Side-chain changes in a minibinder against a Bacteroidota ester cyclase

The starting design is a 77-residue minibinder that sets its strands against helices and loops of the target, an ester cyclase from Bacteroidota.

Target sequence: MSTAQNKNLLLQYNKEVIEKGDMEFFQQIATVDFINHSAPEGMSNGIDGVIYFFANVIHTALTDITVHVLDMVAEENKVATRKEINGIHTGSLFGIPATGKKITITVIDIFTVLDGKLKEHWGENNFASVIQSLQ

Starting binder: SLKDLAGAHLDPDDEEAQKKEVRKLVKKLGKNAAIIQSAGKMFFLPPNADEKQFEQMDKFVERAFKKGESVTLYPVN

Co-folded model of the target and the binder:
């Protein structure tokens, strides 16, 4: 597959899964043995962990979720992205009642693509610092 | 609550006291999920966690103490 096709897959992931919370779409575009190497300890590092995080943590706490892709580079089967995930804090987030504040989570991550599907993920983000700032 | 562990007076050199306090606070959450955070790292405790999952949480807390870090507990939903 081309690097352009791999970038497009990641743009679809950012829009359909992150912004819209479409977990059925995520299951369609990820390999059955998908691995998030950066999953928190105790959380599934597979498809179920991604579903839980976006469906049960993010989309229950934030509204008006958008993803701004700042950089995206691809080579071979890898896509590296620098992005911001924005939302409005309108529901409970880790026990913090809605504040109405705009939240911005910064992310740098790498996905591998296998046969047109997401296979592996590594990432770094400032989510923990954002949570602390809401206290 | 977000202040449960942050407000507790715990000896940073007493791993057993901190693990006991974390378990005590998680039990107050009932069968809900929780996040335990230390120095930007997170441990997710799933809902209806079993003893093996609590033991994994204990190891996370223990590693945090060995580094001189504090822990914070967040209920999930």
């Amino acid at each position: 597959m081309s690097t352009a096709q791999n970038k497009n897959l990641l743009l679809q992931y950012n829009k359909e899964v992150i912004e819209k919370g479409d977990m059925e779409f995520f299951q369609q575009i990820a390999t059955v043995d998908f691995i998030n190497h950066s999953a928190p300890e105790g959380m599934s590092n597979g498809i179920d962990g991604v579903i839980y995080f976006f469906a049960n943590v993010i989309h229950t706490a934030l509204t008006d979720i958008t993803v701004h892709v700042l950089d995206m580079v691809a080579e071979e089967n890898k896509v590296a992205t620098r992005k911001e995930i924005n939302g409005i804090h309108t529901g409970s987030l880790f026990g913090i009642p809605a504040t109405g504040k705009k939240i911005t989570i910064t992310v740098i991550d790498i996905f591998t693509v296998l046969d047109g599907k997401l296979k592996e993920h590594w990432g770094e983000n400032n989510f923990a610092s954002v949570i602390q700032s809401l206290q | 609550s977000l202040k449960d562990l942050a407000g507790a007076h715990l000896d940073p050199d007493d791993e057993e006291a901190q693990k006991k306090e974390v378990r005590k606070l998680v039990k107050k959450l009932g069968k809900n999920a929780a996040i335990i955070q230390s120095a930007g790292k997170m441990f997710f405790l799933p809902p209806n966690a079993d003893e093996k999952q609590f033991e994994q949480m204990d190891k996370f807390v223990e590693r945090a103490f060995k580094k001189g870090e504090s822990v914070t507990l967040y209920p999930v939903n």

Binder Ile35, Tyr74, Pro75 and Val76 gather around target Phe94. Binder Met42 and Phe44 form backbone hydrogen bonds with target Glu41, which also makes a salt bridge with binder Arg63. Every structure and effect on binding here is computed rather than measured. Each variant is made from, and compared with, the best design so far.

1. Q: How does E55K alter the predicted interaction between binder and target? A: It leaves it about the same. Neither glutamate nor lysine at this site in the binder's second helix touches the target steadily, which probably explains why reversing the charge matters little. The hydrogen bond from binder Asn77 to target Thr60 disappears, and the change is not retained.

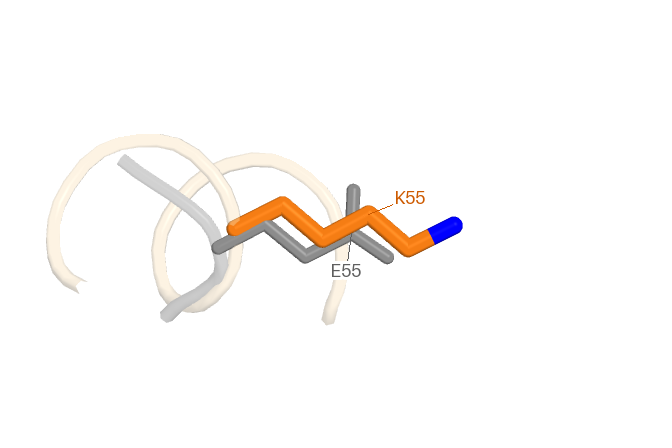
E55K, with no target residue near enough to draw; close-ups show old side chains in gray, new ones in orange and target residues in blue. In every panel, a dashed line is a polar contact in that particular model; the text follows the consensus of the predictions, so the two can differ.

2. Q: Is L2H predicted to be harmful or helpful? A: Neither, apparently. Leu2, in a binder loop, has no lasting contact, whereas histidine rests against target Gln135 and hydrogen-bonds to it. The bond from binder Asn77 to target Thr60 is lost, possibly offsetting that gain. The starting design stays.

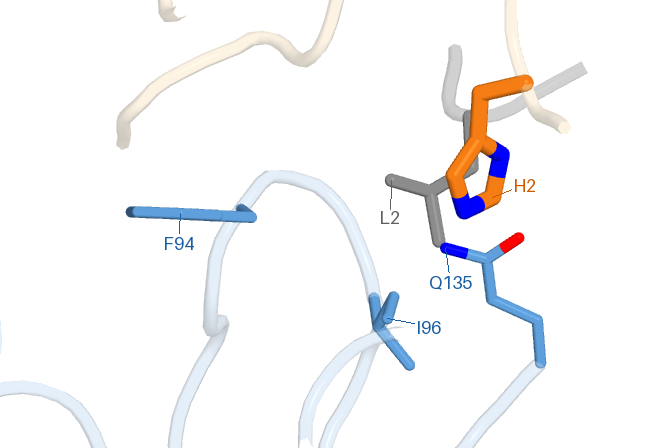
L2H beside target Phe94, Ile96 and Gln135.

3. Q: Weaker or stronger in the model: the binder with Q37M+F43I+F44K+P75H? A: Weaker, so it is dropped. Before, binder Gln37 grazes target Ala128 and Gln132, Phe43 lies against target Glu41 and Gly42, Phe44 reaches target Met43 and Tyr52, and Pro75 meets target Phe94 and Gly95. Afterward the binder cannot be placed reliably. Putting a charge into Phe44's largely nonpolar surroundings may hurt, but no change is isolated.

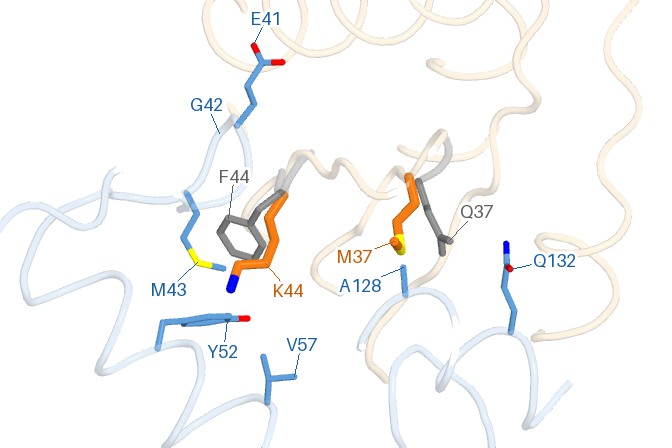
F44K and Q37M laid onto the earlier pose, near target Glu41, Met43, Tyr52, Ala128 and Gln132.

4. Q: M42D: keep or toss, going by predicted binding? A: Toss; binding worsens. Met42, on the binder's third strand, touches target Ala128, while the aspartate variant has no dependable placement. A short, charged side chain probably suits this nonpolar patch poorly, since burying it means stripping away water.

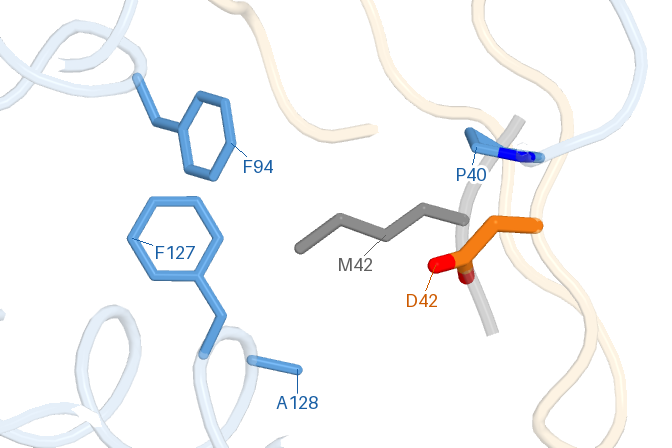
M42D among target Pro40, Phe94, Phe127 and Ala128.

5. Q: Predicted gain, loss or no change from I35F? A: A large gain, making this the best design so far. On the binder's second strand, isoleucine touches only target Phe94, while phenylalanine also reaches target Met43 and Val57. The ring plausibly fills more of this hydrophobic area. That seems to outweigh the lost contacts of binder Met42 with target Ala128 and binder Val76 with target Phe94, and the lost backbone bond from binder Pro75 to target Gly95.

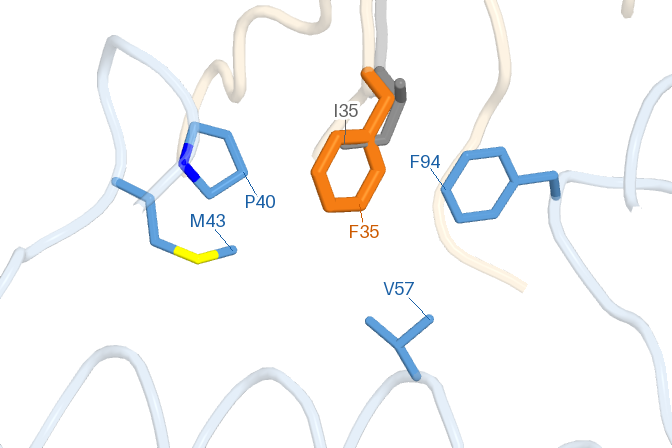
I35F among target Pro40, Met43, Val57 and Phe94.

6. Q: Does F35S+F60A+P75I+V76Y reduce the binder's predicted hold on the target? A: Yes, greatly, and it is discarded. Serine replaces the ring that meets target Met43, Val57 and Phe94. Binder Phe60 only brushes target Glu41 beforehand, while Pro75 lies against target Phe94 and Gly95, and Val76 against target Tyr52. The variant's position is uncertain. Disrupted nonpolar packing is a likely cause, though blame cannot be divided.

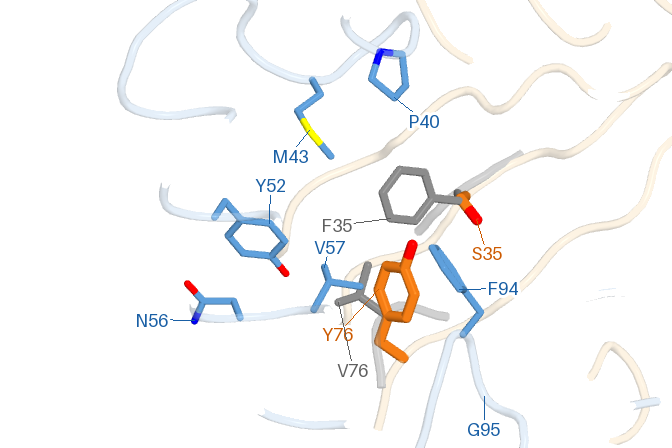
F35S and V76Y near target Met43, Tyr52, Val57 and Phe94.

7. Q: How does V76E alter the modelled interaction? A: It is greatly diminished, so valine stays. Val76, on the binder's fourth strand, sits against target Tyr52. Glutamate loses that contact and only skims target Phe94, and binder Asn77 loses its bond to target Thr60. A carboxylate seems a poor substitute for a compact nonpolar group beside these rings.

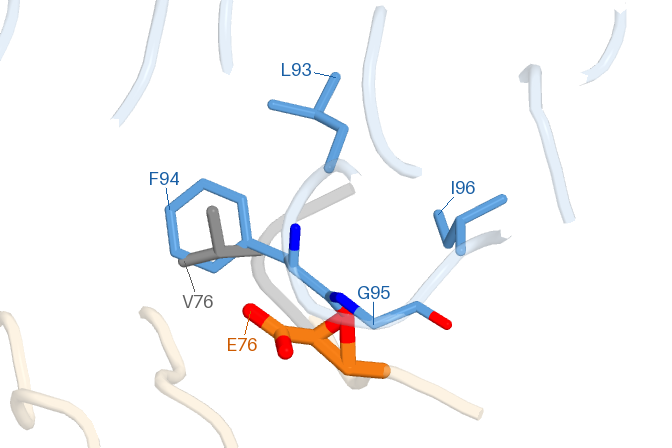
V76E, with the old binder laid onto the new pose, near target Leu93, Phe94, Gly95 and Ile96.

8. Q: Is A33S+F43M+Y74F+P75S harmful or helpful in the prediction? A: Very harmful, apparently, and it is set aside. Binder Tyr74 touches target Phe94 and Ile131 and hydrogen-bonds to target Gln135, a bond for which phenylalanine lacks the hydroxyl. The other changes replace Ala33, just within reach of target Tyr52, and the rings of Phe43 and Pro75, which meet target loops. No trustworthy arrangement emerges, and any of the changes could be responsible.

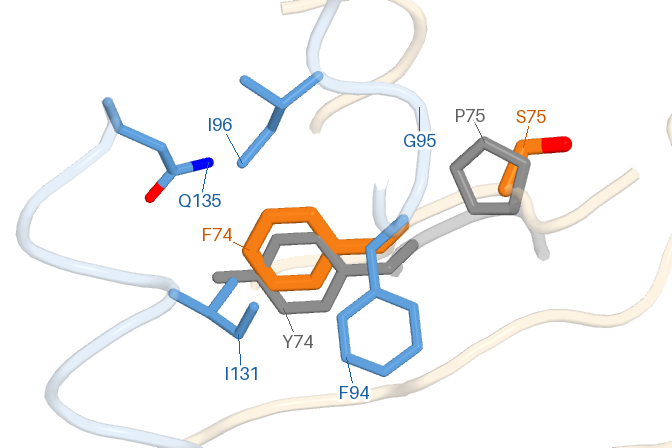
Y74F and P75S near target Phe94, Gly95, Ile131 and Gln135.

9. Q: Weaker or stronger, as computed: the binder with F35Q+M42V+F44M+V76Y? A: Much weaker, so none is kept. Beforehand, binder Phe35 and Met42 touch target Phe94, Phe35 and Phe44 touch target Met43, and Phe44 and Val76 touch target Tyr52. The variant cannot be positioned with confidence. Losing both aromatic rings may undo the hydrophobic fit, although the individual effects are unknown.

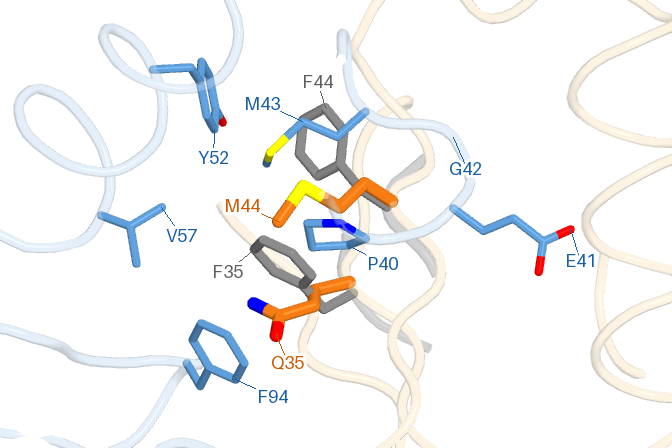
F44M and F35Q laid onto the earlier pose, near target Met43, Tyr52, Val57 and Phe94.

10. Q: K3T: keep or toss, for expected binding? A: Either; binding is essentially unaffected. Neither lysine nor threonine engages the target steadily from this binder loop, so the charge appears dispensable. Lysine remains.

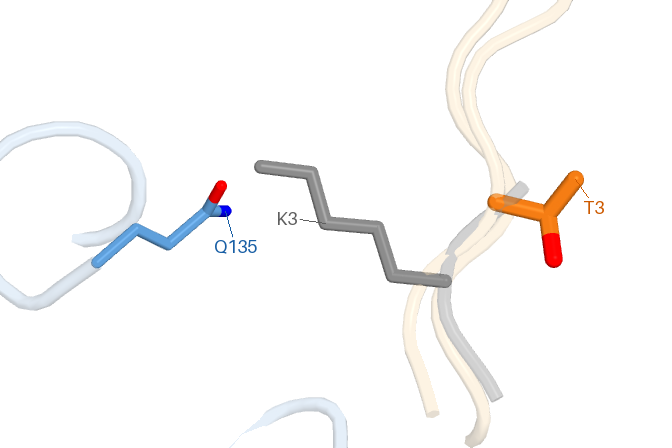
K3T near target Gln135.

11. Q: Gain, loss or no change in the model from Q37I? A: Gain, and it is carried forward. On the binder's second strand, glutamine hardly reaches target Ala128, whereas isoleucine nestles against target Phe94, Ala128 and Ile131. Binder Met42 also gains contact with target Phe127 and Ala128, though Asn77 loses its bond to target Thr60. A branched hydrocarbon probably matches this nonpolar surface better than an amide does.

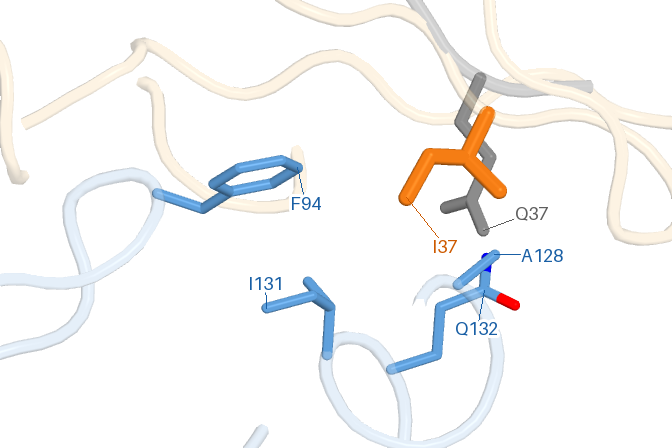
Q37I among target Phe94, Ala128, Ile131 and Gln132.

12. Q: Does K3A+L10F+F35A+E55K reduce the predicted hold on the target? A: No, the hold becomes firmer, and the whole set is kept. Binder position 3 goes from grazing target Gly95 to resting on target Pro97. Ala35 still touches target Phe94 but gives up Met43 and Val57, while binder positions 10 and 55 stay without steady contacts. Binder Ala6 and Asn77 gain backbone hydrogen bonds with target Gln135 and Tyr52, respectively, and Val76 regains target Phe94. Binder Ile37 loses target Phe94, and Met42 its backbone bond to target Glu41. The binder may settle differently, but no single change earns the credit. Evidently position 35 need not be large in this combination.

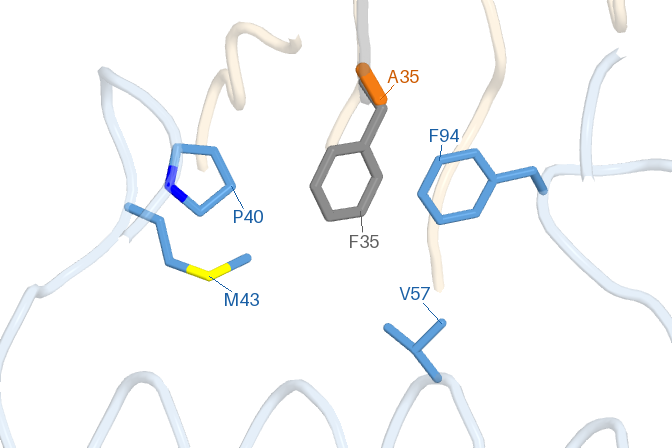
F35A among target Pro40, Met43, Val57 and Phe94.

13. Q: What does Q56K do to the computed interaction? A: It leaves it essentially unaltered. Neither side chain at this site in the binder's second helix has a lasting target contact, so the added charge presumably finds no partner. Glutamine stays.

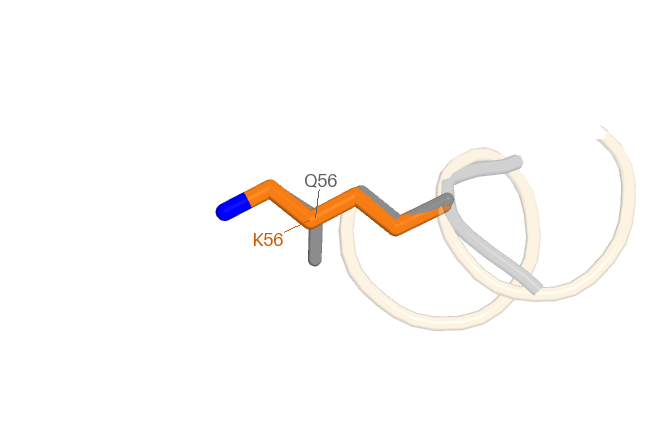
Q56K, with no target residue close enough to draw.

14. Q: Is P47A expected to be harmful or helpful? A: Neither, apparently. This binder loop position makes no steady contact as proline or as the more flexible alanine. Binder Asn77 loses its backbone bond to target Tyr52 at no evident cost. The change is not adopted.

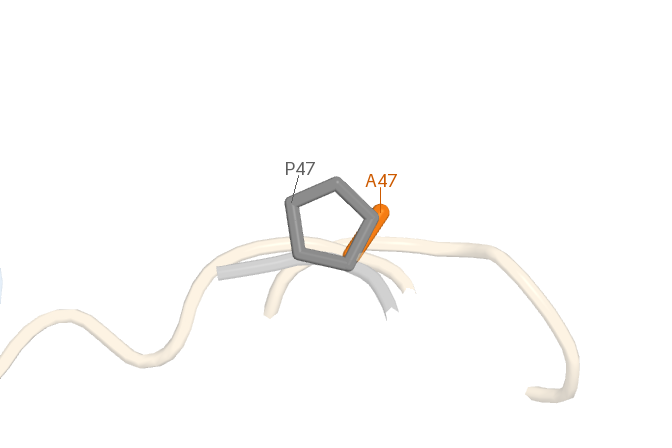
P47A, with no target residue in drawing range.

15. Q: Weaker or stronger in the prediction: the binder with L2E? A: Neither. Leucine has no steady contact and glutamate merely brushes target Gly95. As with histidine earlier, this binder position seems too peripheral to matter much. Leucine is retained.

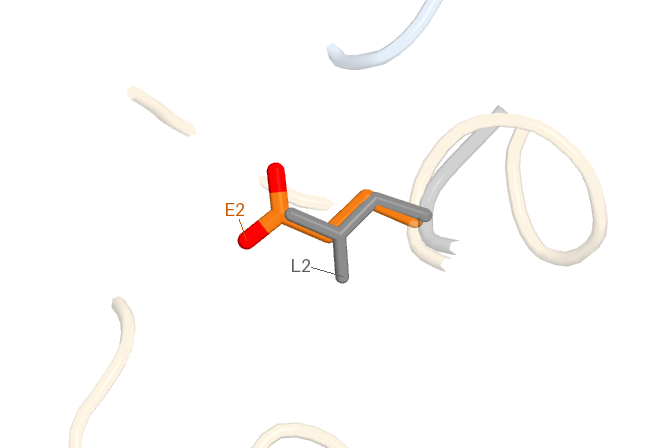
L2E, with no target residue near enough to show.

16. Q: V76Q: keep or toss, judging by modelled binding? A: Toss; binding worsens. Valine touches target Tyr52 and Phe94. Glutamine keeps Phe94 and hydrogen-bonds to its backbone, but leaves Tyr52. Binder Ile37, Phe44 and Tyr74 pick up contacts, while Met42 loses target Phe94, Phe44 loses target Gly42, and Asn77 loses its bond to target Tyr52. As with glutamate, a longer polar side chain seems unable to replace valine's fit against Tyr52.

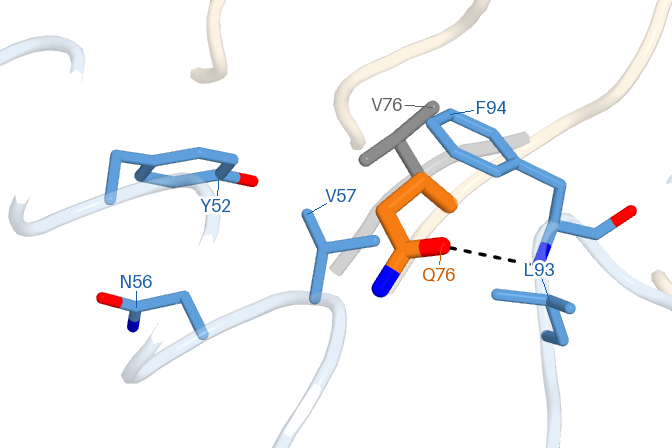
V76Q near target Tyr52, Asn56, Val57, Leu93 and Phe94.

The best design overall is variant 12, which differs from the start by K3A+L10F+I35A+Q37I+E55K. It is predicted to bind far better, with a confidently modelled interface.

Final binder: SLADLAGAHFDPDDEEAQKKEVRKLVKKLGKNAAAIISAGKMFFLPPNADEKQFKQMDKFVERAFKKGESVTLYPVN

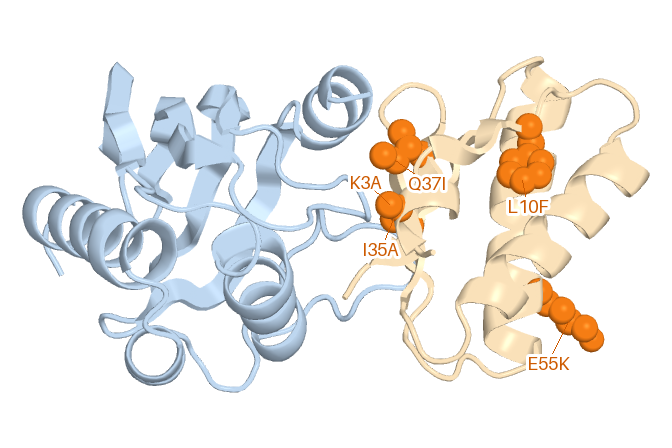
The final complex, with the target pale blue, the binder pale orange and side chains that differ from the start as orange spheres.

The predictions favor a largely nonpolar face around target Phe94, supplied by binder positions 35, 42, 74, 75 and 76. They favor methionine over aspartate at 42, isoleucine at 37 against target Ala128 and Ile131, and compact valine at 76 against target Tyr52. At 35, phenylalanine beats isoleucine, yet alanine serves alongside its companion changes.

The favored design also keeps binder Phe43 and Phe44 along the target's Glu41 loop, the salt bridge from binder Arg63 to Glu41, and Tyr74's hydrogen bond to target Gln135, though none is tested alone. Binder positions 2, 3, 47, 55 and 56 tolerate the single changes tried. The predictions argue against acidic side chains at 42 or 76, trading nonpolar fit at 76 for a hydrogen bond, and replacing several central contact residues at once.